# Tuning a minibinder against a Traorella glycosyltransferase

The target is a glycosyltransferase family 2 protein from Traorella, or possibly one domain of it. The site combines helices, strands and loops, and offers aromatic and aliphatic side chains alongside several lysines.

Target sequence: MNPLVSIIVPIYNVEKYLKNSLLSIKNQTYTHFEAICINDGSKDHSEKIFYETVGNDLRFKLYTKKNGGISKVRNLGLALAQGELISFVDSDDTIHMNYLEELVKGIVEYDCDISICGHNMNYTHITMPVHFPKTALIKQKTALSFLMSDMIIMNYSWGKCYKKEVWNNIRFPEDKIYEDIKTICRTFMNSSRFYVSNKLLYNYNIHQGSISQQKSAQQNYKLKCAYRYQMAIAANKYPSLKIFGYWNLIKADVIHLFDIISSKR

Starting binder: MEKKRRRRRRKREYTSLLLIALRSMLENGTGTRTEVEYIFFYLLIFIFGDDDELIEFARNFPMFRRLIAAGRRARRR

Backbone model:
């Protein structure tokens, strides 16, 4: 089996990072992909860098649209996707050369609906790996338990490869924050078998232009609203996961308190 | 029967140590946000978990051993 992978690449004002991101996709050992790159109305040199870096590679296509936000970009990418498999790569991140090969293996060789890898959280001075201690096959309830804990398997669209049908009738809502918490759980509900690789194949690059890590009270409120939405979806099928949802609400408040205490020093 | 009792006793010990570690971090302003997040994750698993896959994976995380050790150090105070 050699399925086509549609890689959705949102682009917005990423001139500093885009070249490395595109090269990491271009250099994949798994070559049967299309890169659906969507320029959300960038005002920097991102578009020029795209053509200079991968303009001669027929697997890469650039679509330019008026700025509309990350959810509209990802939804357009899903609509344009012709591949049997879907993956997302943010344009300020990079992927290991074996990223697609490993994730496709989980779907093709292990007959999974979603394939997941570990990731590195790259801060300016520190890299923090996030992964399972060993590669595993897990079932829907276990996968949802991790997702709802927002630990190890996190609510990001990236670091995952999905069968296209997993996205049937699923779109990102136009929420300004935490839209992925509301969306990824719905893809998990459409899936029964999960391949979780322990390999650190996605590099999440955190830089000064990124969203602040410290949550305001308003952002904490929105986080809890997203967790309640997620809980309602998962607990409808698995009532025992309701306690995971309530626990997550408590966790959000304790982390918020911890951040307040730490900032006063 | 015997294995079930040992597993339940071990879960209670781990839960106690994790709570002690959390209290120490909050009282002293020590530890990281990530460590607090992992404590909540492990407490969830050991208090409420009924999923053998989840419990097995939790015990294999290196962060678990570090947090248990932190709880033991804090308990000795």
């Amino acid at each position: 089996m050699n399925p086509l992978v549609s890689i959705i690449v949102p682009i917005y004002n990423v001139e500093k990072y885009l070249k490395n991101s595109l090269l990491s996709i271009k250099n994949q050992t798994y070559t049967h992909f299309e890169a659906i790159c969507i320029n959300d109305g960038s005002k920097d040199h991102s578009e020029k860098i795209f053509y200079e870096t991968v303009g001669n590679d027929l697997r890469f296509k650039l679509y330019t649209k008026k700025n509309g936000g990350i959810s509209k970009v990802r939804n357009l990418g899903l609509a344009l996707a012709q591949g049997e498999l879907i993956s997302f790569v943010d344009s300020d991140d990079t992927i290991h050369m074996n990223y697609l090969e490993e994730l496709v293996k989980g779907i093709v060789e292990y007959d999974c609906d979603i394939s997941i890898c570990g990731h590195n959280m790259n801060y300016t001075h520190i890299t923090m790996p996030v992964h399972f201690p060993k590669t595993a096959l897990i079932k829907q309830k276990t996968a949802l338990s991790f997702l709802m804990s927002d630990m190890i398997i996190m609510n990001y669209s990236w670091g995952k490869c999905y069968k296209k049908e997993v996205w049937n009738n699923i779109r990102f809502p136009e929420d300004k924050i935490y839209e992925d918490i509301k969306t990824i759980c719905r893809t998990f509900m459409n899936s029964s078998r999960f391949y979780v690789s322990n390999k650190l194949l996605y590099n999440y690059n955190i830089h000064q232009g990124s969203i602040s890590q410290q949550k305001s009270a308003q952002q904490n409120y929105k986080l809890k609203c997203a967790y309640r939405y997620q809980m309602a979806i998962a607990a409808n099928k698995y009532p025992s996961l309701k306690i995971f949802g309530y626990w997550n609400l408590i966790k959000a408040d304790v982390i918020h308190l911890f951040d307040i205490i730490s900032s006063k020093r | 029967m015997e294995k079930k009792r040992r597993r339940r006793r071990r879960k209670r010990e781990y839960t106690s140590l994790l709570l002690i570690a959390l209290r120490s971090m909050l009282e002293n302003g020590t530890g990281t946000r990530t460590e607090v997040e992992y404590i909540f994750f492990y407490l969830l698993i050991f208090i409420f978990g009924d999923d053998d896959e989840l419990i097995e994976f939790a015990r294999n995380f290196p962060m678990f051993r570090r947090l248990i050790a932190a709880g033991r150090r804090a308990r000795r105070r």

The 77-residue binder meets this site mainly through helices 2 and 3 and their adjoining loops. Residues numbered up to 77 here are the binder's, and all higher numbers are the target's. Every structure and effect on binding is computed, and none comes from an experiment.

Each trial mutates the incumbent, the best design so far, and is judged against it. Mutations come in groups, so an outcome belongs to the whole group.

## 1. R10E + N60E

Our model suggests that R10E + N60E enhances recognition of the target. N60, in helix 3, rests against target P133. Glutamate keeps that contact and reaches K134, forming a salt bridge that plausibly helps. Position 10, in helix 1, has no stable contact before or after. Elsewhere, F41 and L44 gain contacts with target F244 and I243, while R33 loses its salt bridge to D259. Both mutations are kept.

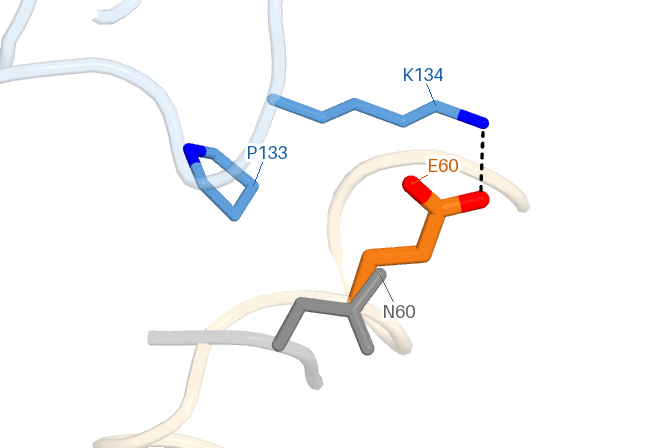
N60E beside P133 and K134, with the old side chain gray, the new one orange and target residues blue. Each close-up shows one of several predicted models, with close polar atoms joined by dashes; a bond that most other predictions lack is treated as absent in the text.

## 2. F40V + I45E

Introducing F40V + I45E is predicted to reduce affinity sharply. In helix 2, F40 lies against target W247 and I45 grazes F244. The variant cannot be placed reliably, so its contacts are unknown. Shrinking one hydrophobic side chain and charging another probably suits this aromatic surface poorly. The incumbent stays.

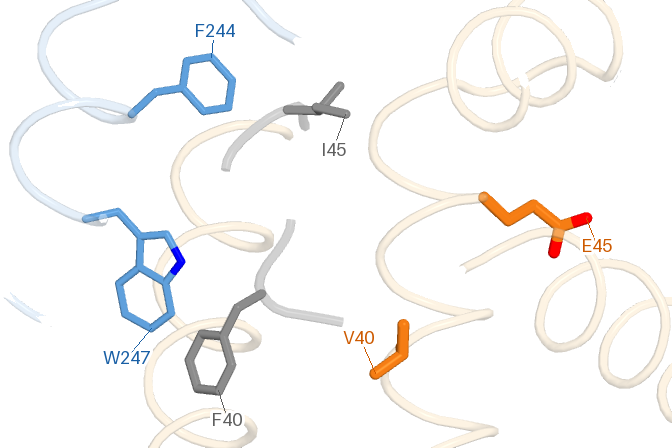
F40V + I45E near target F244 and W247, with the variant overlaid on the earlier pose.

## 3. F41L + F57M

Here we model F41L + F57M, which appears to impair binding greatly. F41, in helix 2, spans target F146, S149, M151 and F244, whereas leucine reaches only M151 and I152. In helix 3, methionine trades F57's contacts with F132, K134, A136 and I138 for P133. The binder shifts, perhaps because it loses its hold on the target's phenylalanines. Neither mutation is kept.

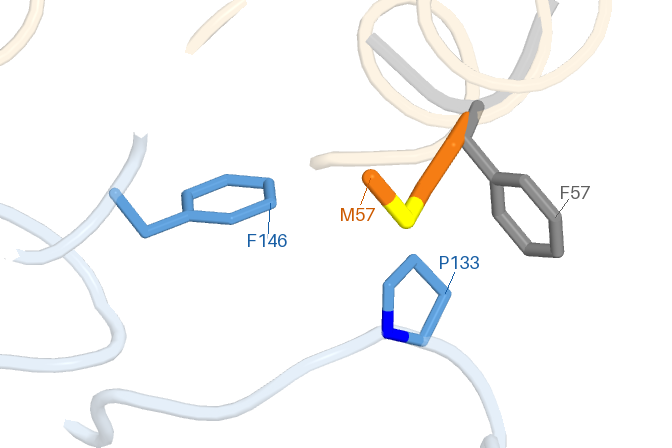
F57M near target P133 and F146, with the old binder overlaid on the new pose.

## 4. D51M + E53Q + L54H

The model suggests that D51M + E53Q + L54H hinders recognition. D51, in the loop before helix 3, hydrogen-bonds to target T142, which methionine can only touch. E53 bonds to T142 and the K139 backbone, but glutamine makes no lasting contact. Histidine keeps only F146 among L54's partners, dropping T142 and S145. The pose moves, and the lost hydrogen bonds are a likely cost. The incumbent stands.

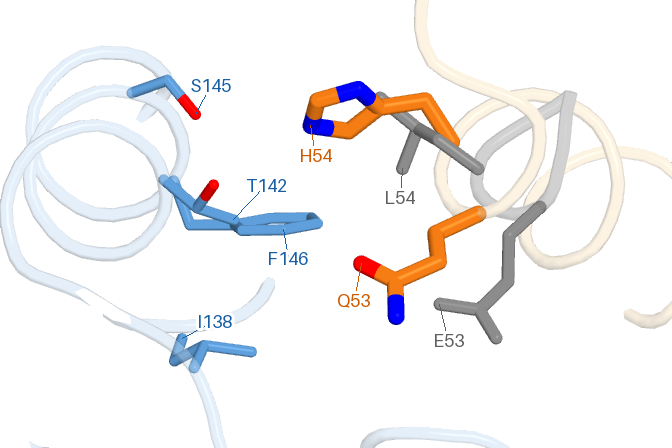
L54H and E53Q near target I138, T142, S145 and F146, with the old binder overlaid on the new pose.

## 5. F40Y + E60R

With F40Y + E60R, predicted affinity falls steeply, and no trustworthy pose emerges. Tyrosine adds a hydroxyl to the ring that meets target W247. Arginine puts a positive charge where E60 pairs with the positive K134. Either could be responsible, and both are discarded.

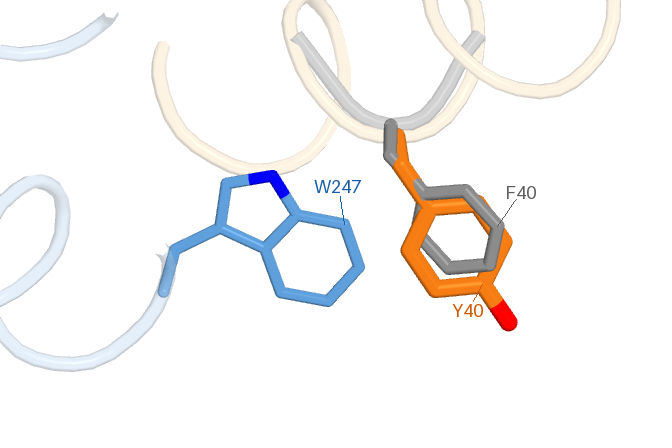
F40Y beside target W247, with the variant overlaid on the earlier pose.

## 6. I39G + I47A

The modeled pair is I39G + I47A, and it appears to enhance binding. Neither helix 2 position holds a steady contact with the target, before or after. Nearby, E37 gains contact with target M151 and a salt bridge to K251. Trimming the isoleucines may let the helix settle differently, but the contacts do not show how. This design becomes the incumbent.

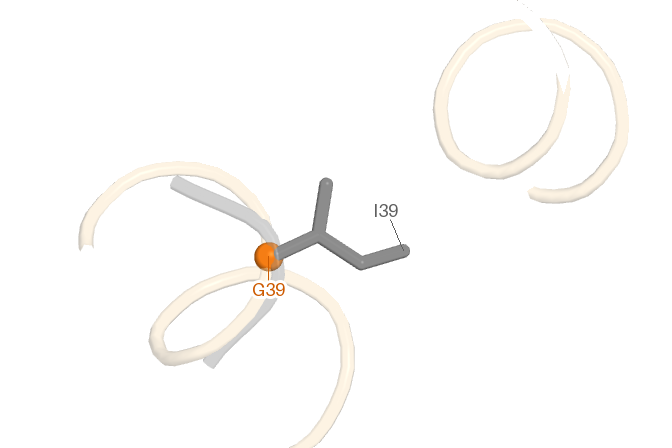
I39G, with no target residue close enough to be drawn.

## 7. E53D + E60M

Our model suggests that E53D + E60M strongly hinders recognition. Aspartate keeps the charge of E53 but is one carbon shorter. It loses target I138 and both hydrogen bonds, and merely brushes T142, suggesting that charge alone is insufficient here. Methionine at 60 retains K134 but loses P133. The E37 salt bridge to K251 also disappears. The pair is dropped.

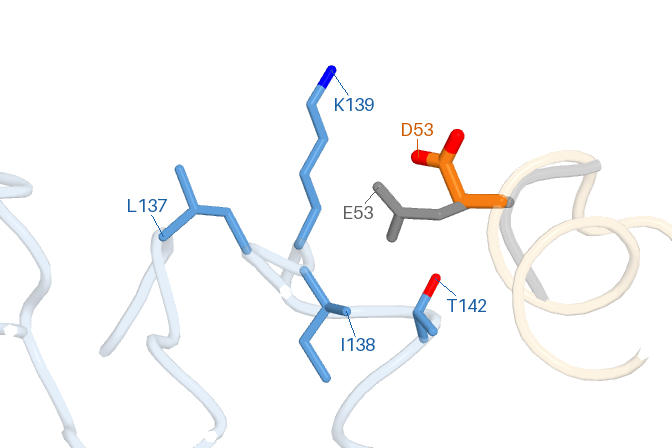
E53D near target L137, I138, K139 and T142.

## 8. E53A + F61W

Introducing E53A + F61W greatly lowers the expected affinity. Alanine makes none of E53's contacts. F61, in the loop after helix 3, nestles among target F132, P133, F146 and I152. The larger tryptophan adds a hydrogen bond to the H131 backbone but loses F146, and the binder shifts. The new bond apparently cannot offset the losses, so the incumbent remains.

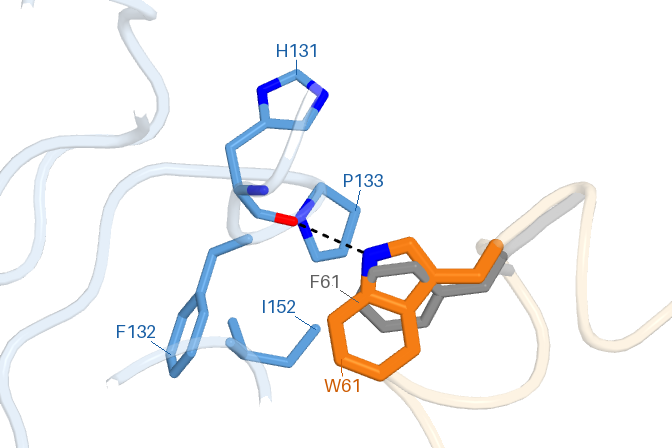
F61W among target H131, F132, P133 and I152, with the old binder overlaid on the new pose.

## 9. R33W + Y38M + F61I

This trial models R33W + Y38M + F61I, which appears to weaken binding severely. In helix 2, R33 leans on target I255, while tryptophan only skims V254. Methionine keeps Y38's contact with M151 but loses I152. Isoleucine at 61 retains only P133. All three are hydrophobic yet cover less of the target, suggesting that shape matters too. None is adopted.

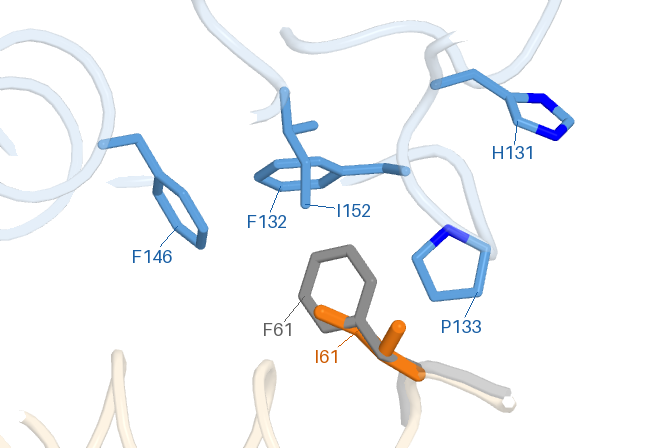
F61I near target H131, F132, P133, F146 and I152.

## 10. F40Y + D50N

The model suggests that F40Y + D50N substantially hinders recognition, and it finds no dependable pose. D50, in the loop after helix 2, forms a salt bridge with target K141 and a hydrogen bond with S240. Neutral asparagine cannot supply the salt bridge. F40Y, facing W247, also features in trial 5, which makes it suspect without isolating it. The incumbent is retained.

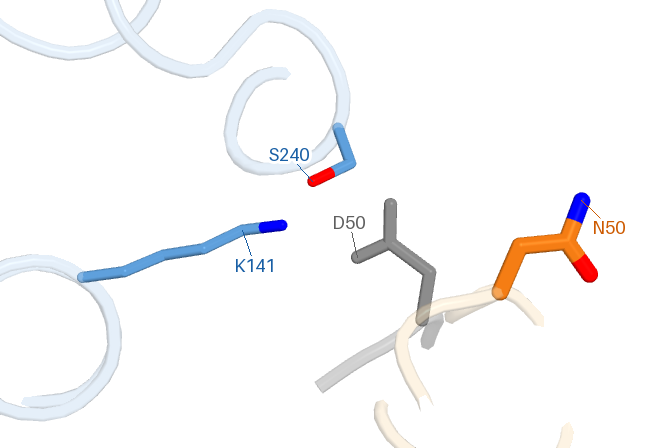
D50N beside target K141 and S240.

## 11. D51K + F57Q + E60L

Introducing D51K + F57Q + E60L causes a large predicted drop in affinity and leaves the pose uncertain. Lysine replaces an acid that bonds to target T142, glutamine brings a polar group to where F57 meets F132 and F146, and leucine removes the acid beside K134. Each is a plausible mismatch, and all are set aside.

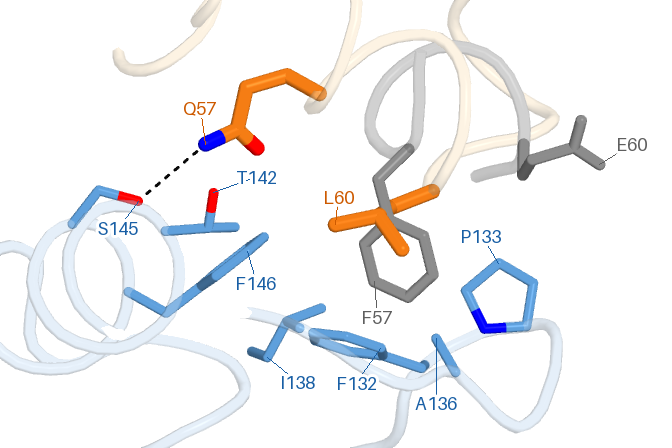
F57Q and E60L near target F132, P133, A136, I138, T142, S145 and F146.

## 12. E53K + F57W

What we model here is E53K + F57W, and it appears to impair binding heavily. Tryptophan keeps target F132, A136 and F146, and exchanges K134 for P133 and I138. Lysine at 53, however, loses all of glutamate's contacts, and E37 parts from K251. Broader coverage at 57 does not rescue the pair, and the incumbent holds.

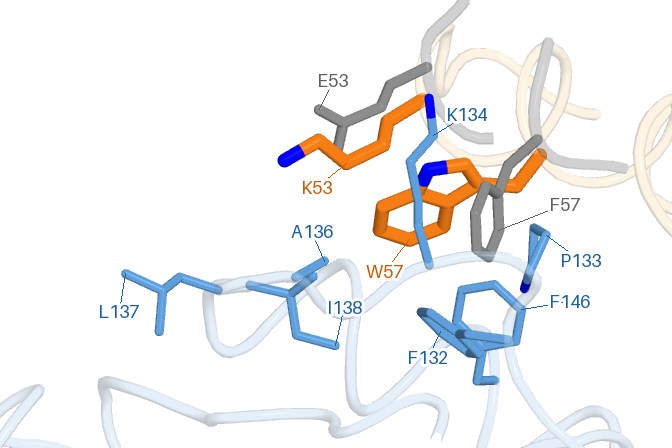
F57W and E53K near target F132, P133, K134, A136, I138 and F146, with the old binder overlaid on the new pose.

## 13. T34R + F57L + A70R

Our model suggests that T34R + F57L + A70R improves recognition. T34, in helix 2, has no stable partner in the incumbent, but the longer arginine reaches target M128. Leucine at 57 gives up K134 and A136 while keeping F132 and F146, so an aromatic ring seems unnecessary there. Position 70, in helix 4, makes no lasting contact either way. The contacts do not settle which mutation helps, and all three carry forward.

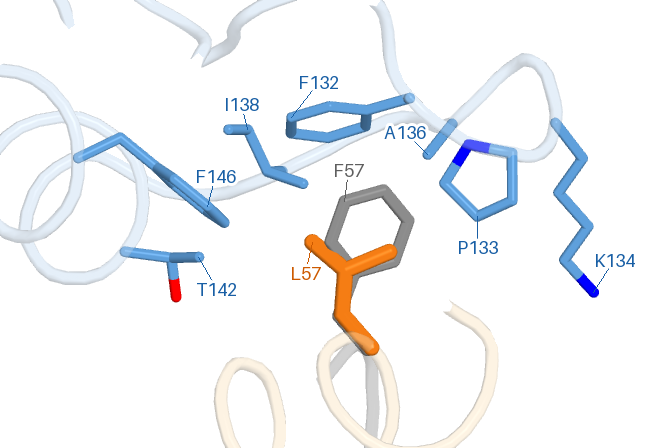
F57L near target F132, P133, K134, A136, I138, T142 and F146.

## 14. E37L + L54Q

Introducing E37L + L54Q decreases the predicted affinity. Leucine at 37 still touches target M151 and K251 but cannot form the salt bridge. Glutamine at 54 keeps F146 and F244, loses T142 and hydrogen-bonds to S145, while F61 loses F146. The missing charge pair and a polar group between aromatic rings may both cost something. The incumbent stays.

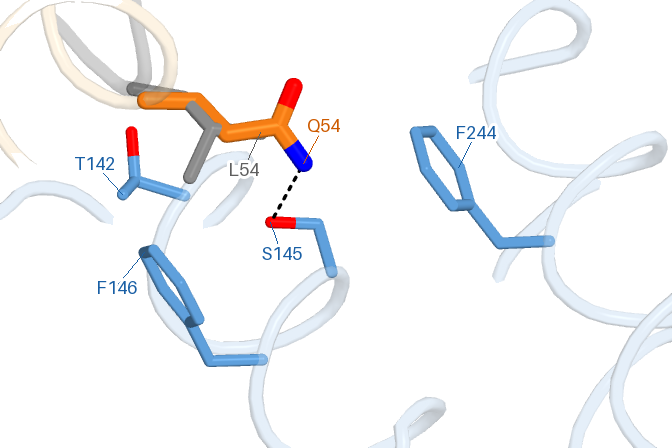
L54Q among target T142, S145, F146 and F244.

## 15. F40W + E53F + F61I

The modeled change is F40W + E53F + F61I, which appears to impair binding markedly and yields no reliable pose. Tryptophan adds bulk against target W247, phenylalanine cannot reproduce E53's side-chain hydrogen bonding, and isoleucine removes the ring beside F132 and F146. Their separate effects are unknown, and none is kept.

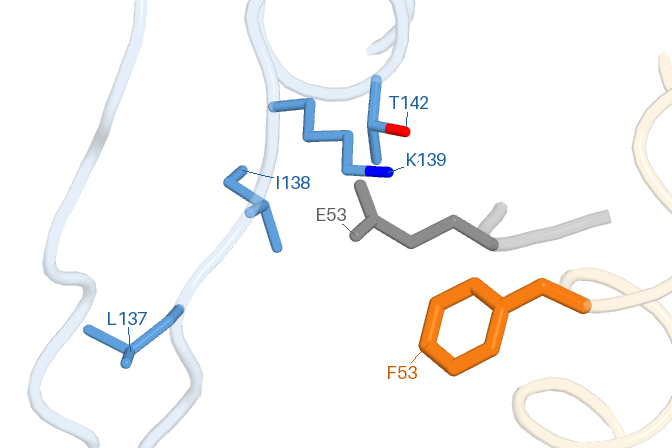
E53F near target L137, I138, K139 and T142, with the variant overlaid on the earlier pose.

## 16. D50W + D51T

The model suggests that D50W + D51T greatly hinders recognition, and the binder's placement becomes unclear. Both loop acids are removed, along with the charge that pairs with target K141. Threonine can hydrogen-bond, but perhaps not as D51 does to T142. The incumbent is unchanged.

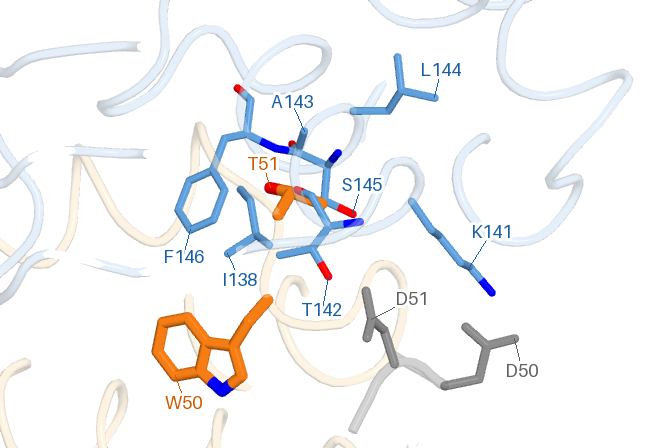
D50W + D51T near target I138, K141, T142, S145 and F146, with the variant overlaid on the earlier pose.

## 17. Y38L + E60R + F61L

Introducing Y38L + E60R + F61L is expected to cut affinity sharply, and no credible pose results. Smaller leucines replace the two rings that touch target I152, and arginine reverses the charge facing K134. Poorer packing and repulsion are both reasonable explanations. The variant is not adopted.

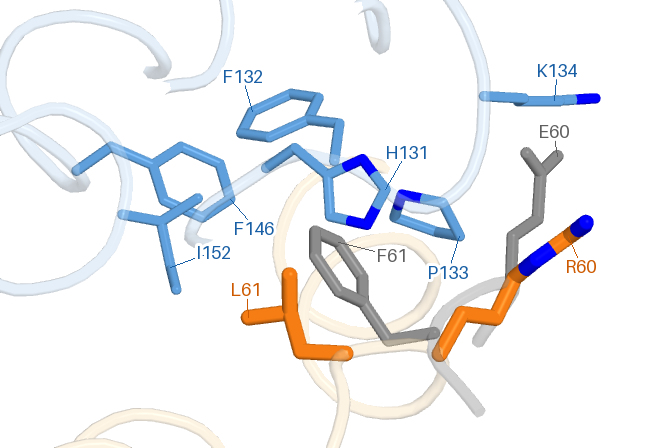
F61L and E60R near target H131, F132, P133, K134, F146 and I152.

## What this target wants

The best design comes from trial 13 and carries R10E + T34R + I39G + I47A + F57L + N60E + A70R. It is predicted to bind far better than the start, and its interface is modeled with confidence.

Final binder: MEKKRRRRREKREYTSLLLIALRSMLENGTGTRREVEYGFFYLLIFAFGDDDELIELAREFPMFRRLIARGRRARRR

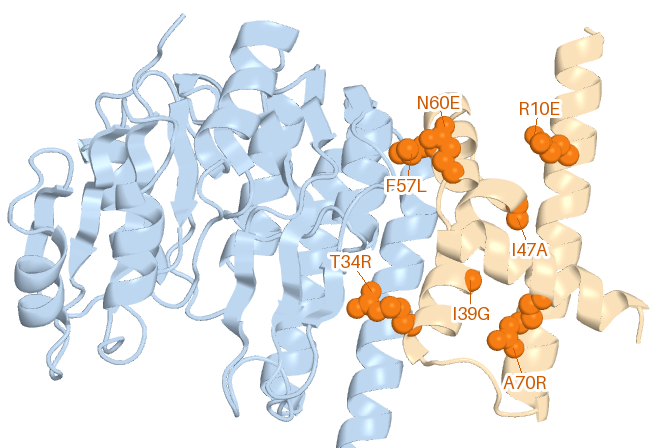
The final complex, with the target pale blue, the binder pale orange and side chains that differ from the start as orange spheres.

The predictions favor a hydrophobic center. On helix 2, F40 meets target W247, F41 spans F146, M151 and F244, and Y38 covers M151 and I152. L44, I45 and F48 complete the packing around I243, F244 and W247, although 44 and 48 are never varied. L54, L57 and F61 gather around target F146, with the latter two also touching F132. Phenylalanine is favored at 40, 41 and 61, while leucine suffices at 57.

Around this center, the predictions favor acids. E37, D50 and E60 pair with target K251, K141 and K134. D51 and E53 hydrogen-bond to T142, and E53 also to the K139 backbone. At the edge, R33 and R34 lie against target I255 and M128.

The changes to avoid are neutralizing or reversing those acids, shortening E53, making 54 polar, and replacing the rings at 38, 40, 41 or 61. Even other aromatics at 40 and 61 appear only in designs that fare much worse. Because no mutation is tested alone, these preferences remain inferences from combined changes.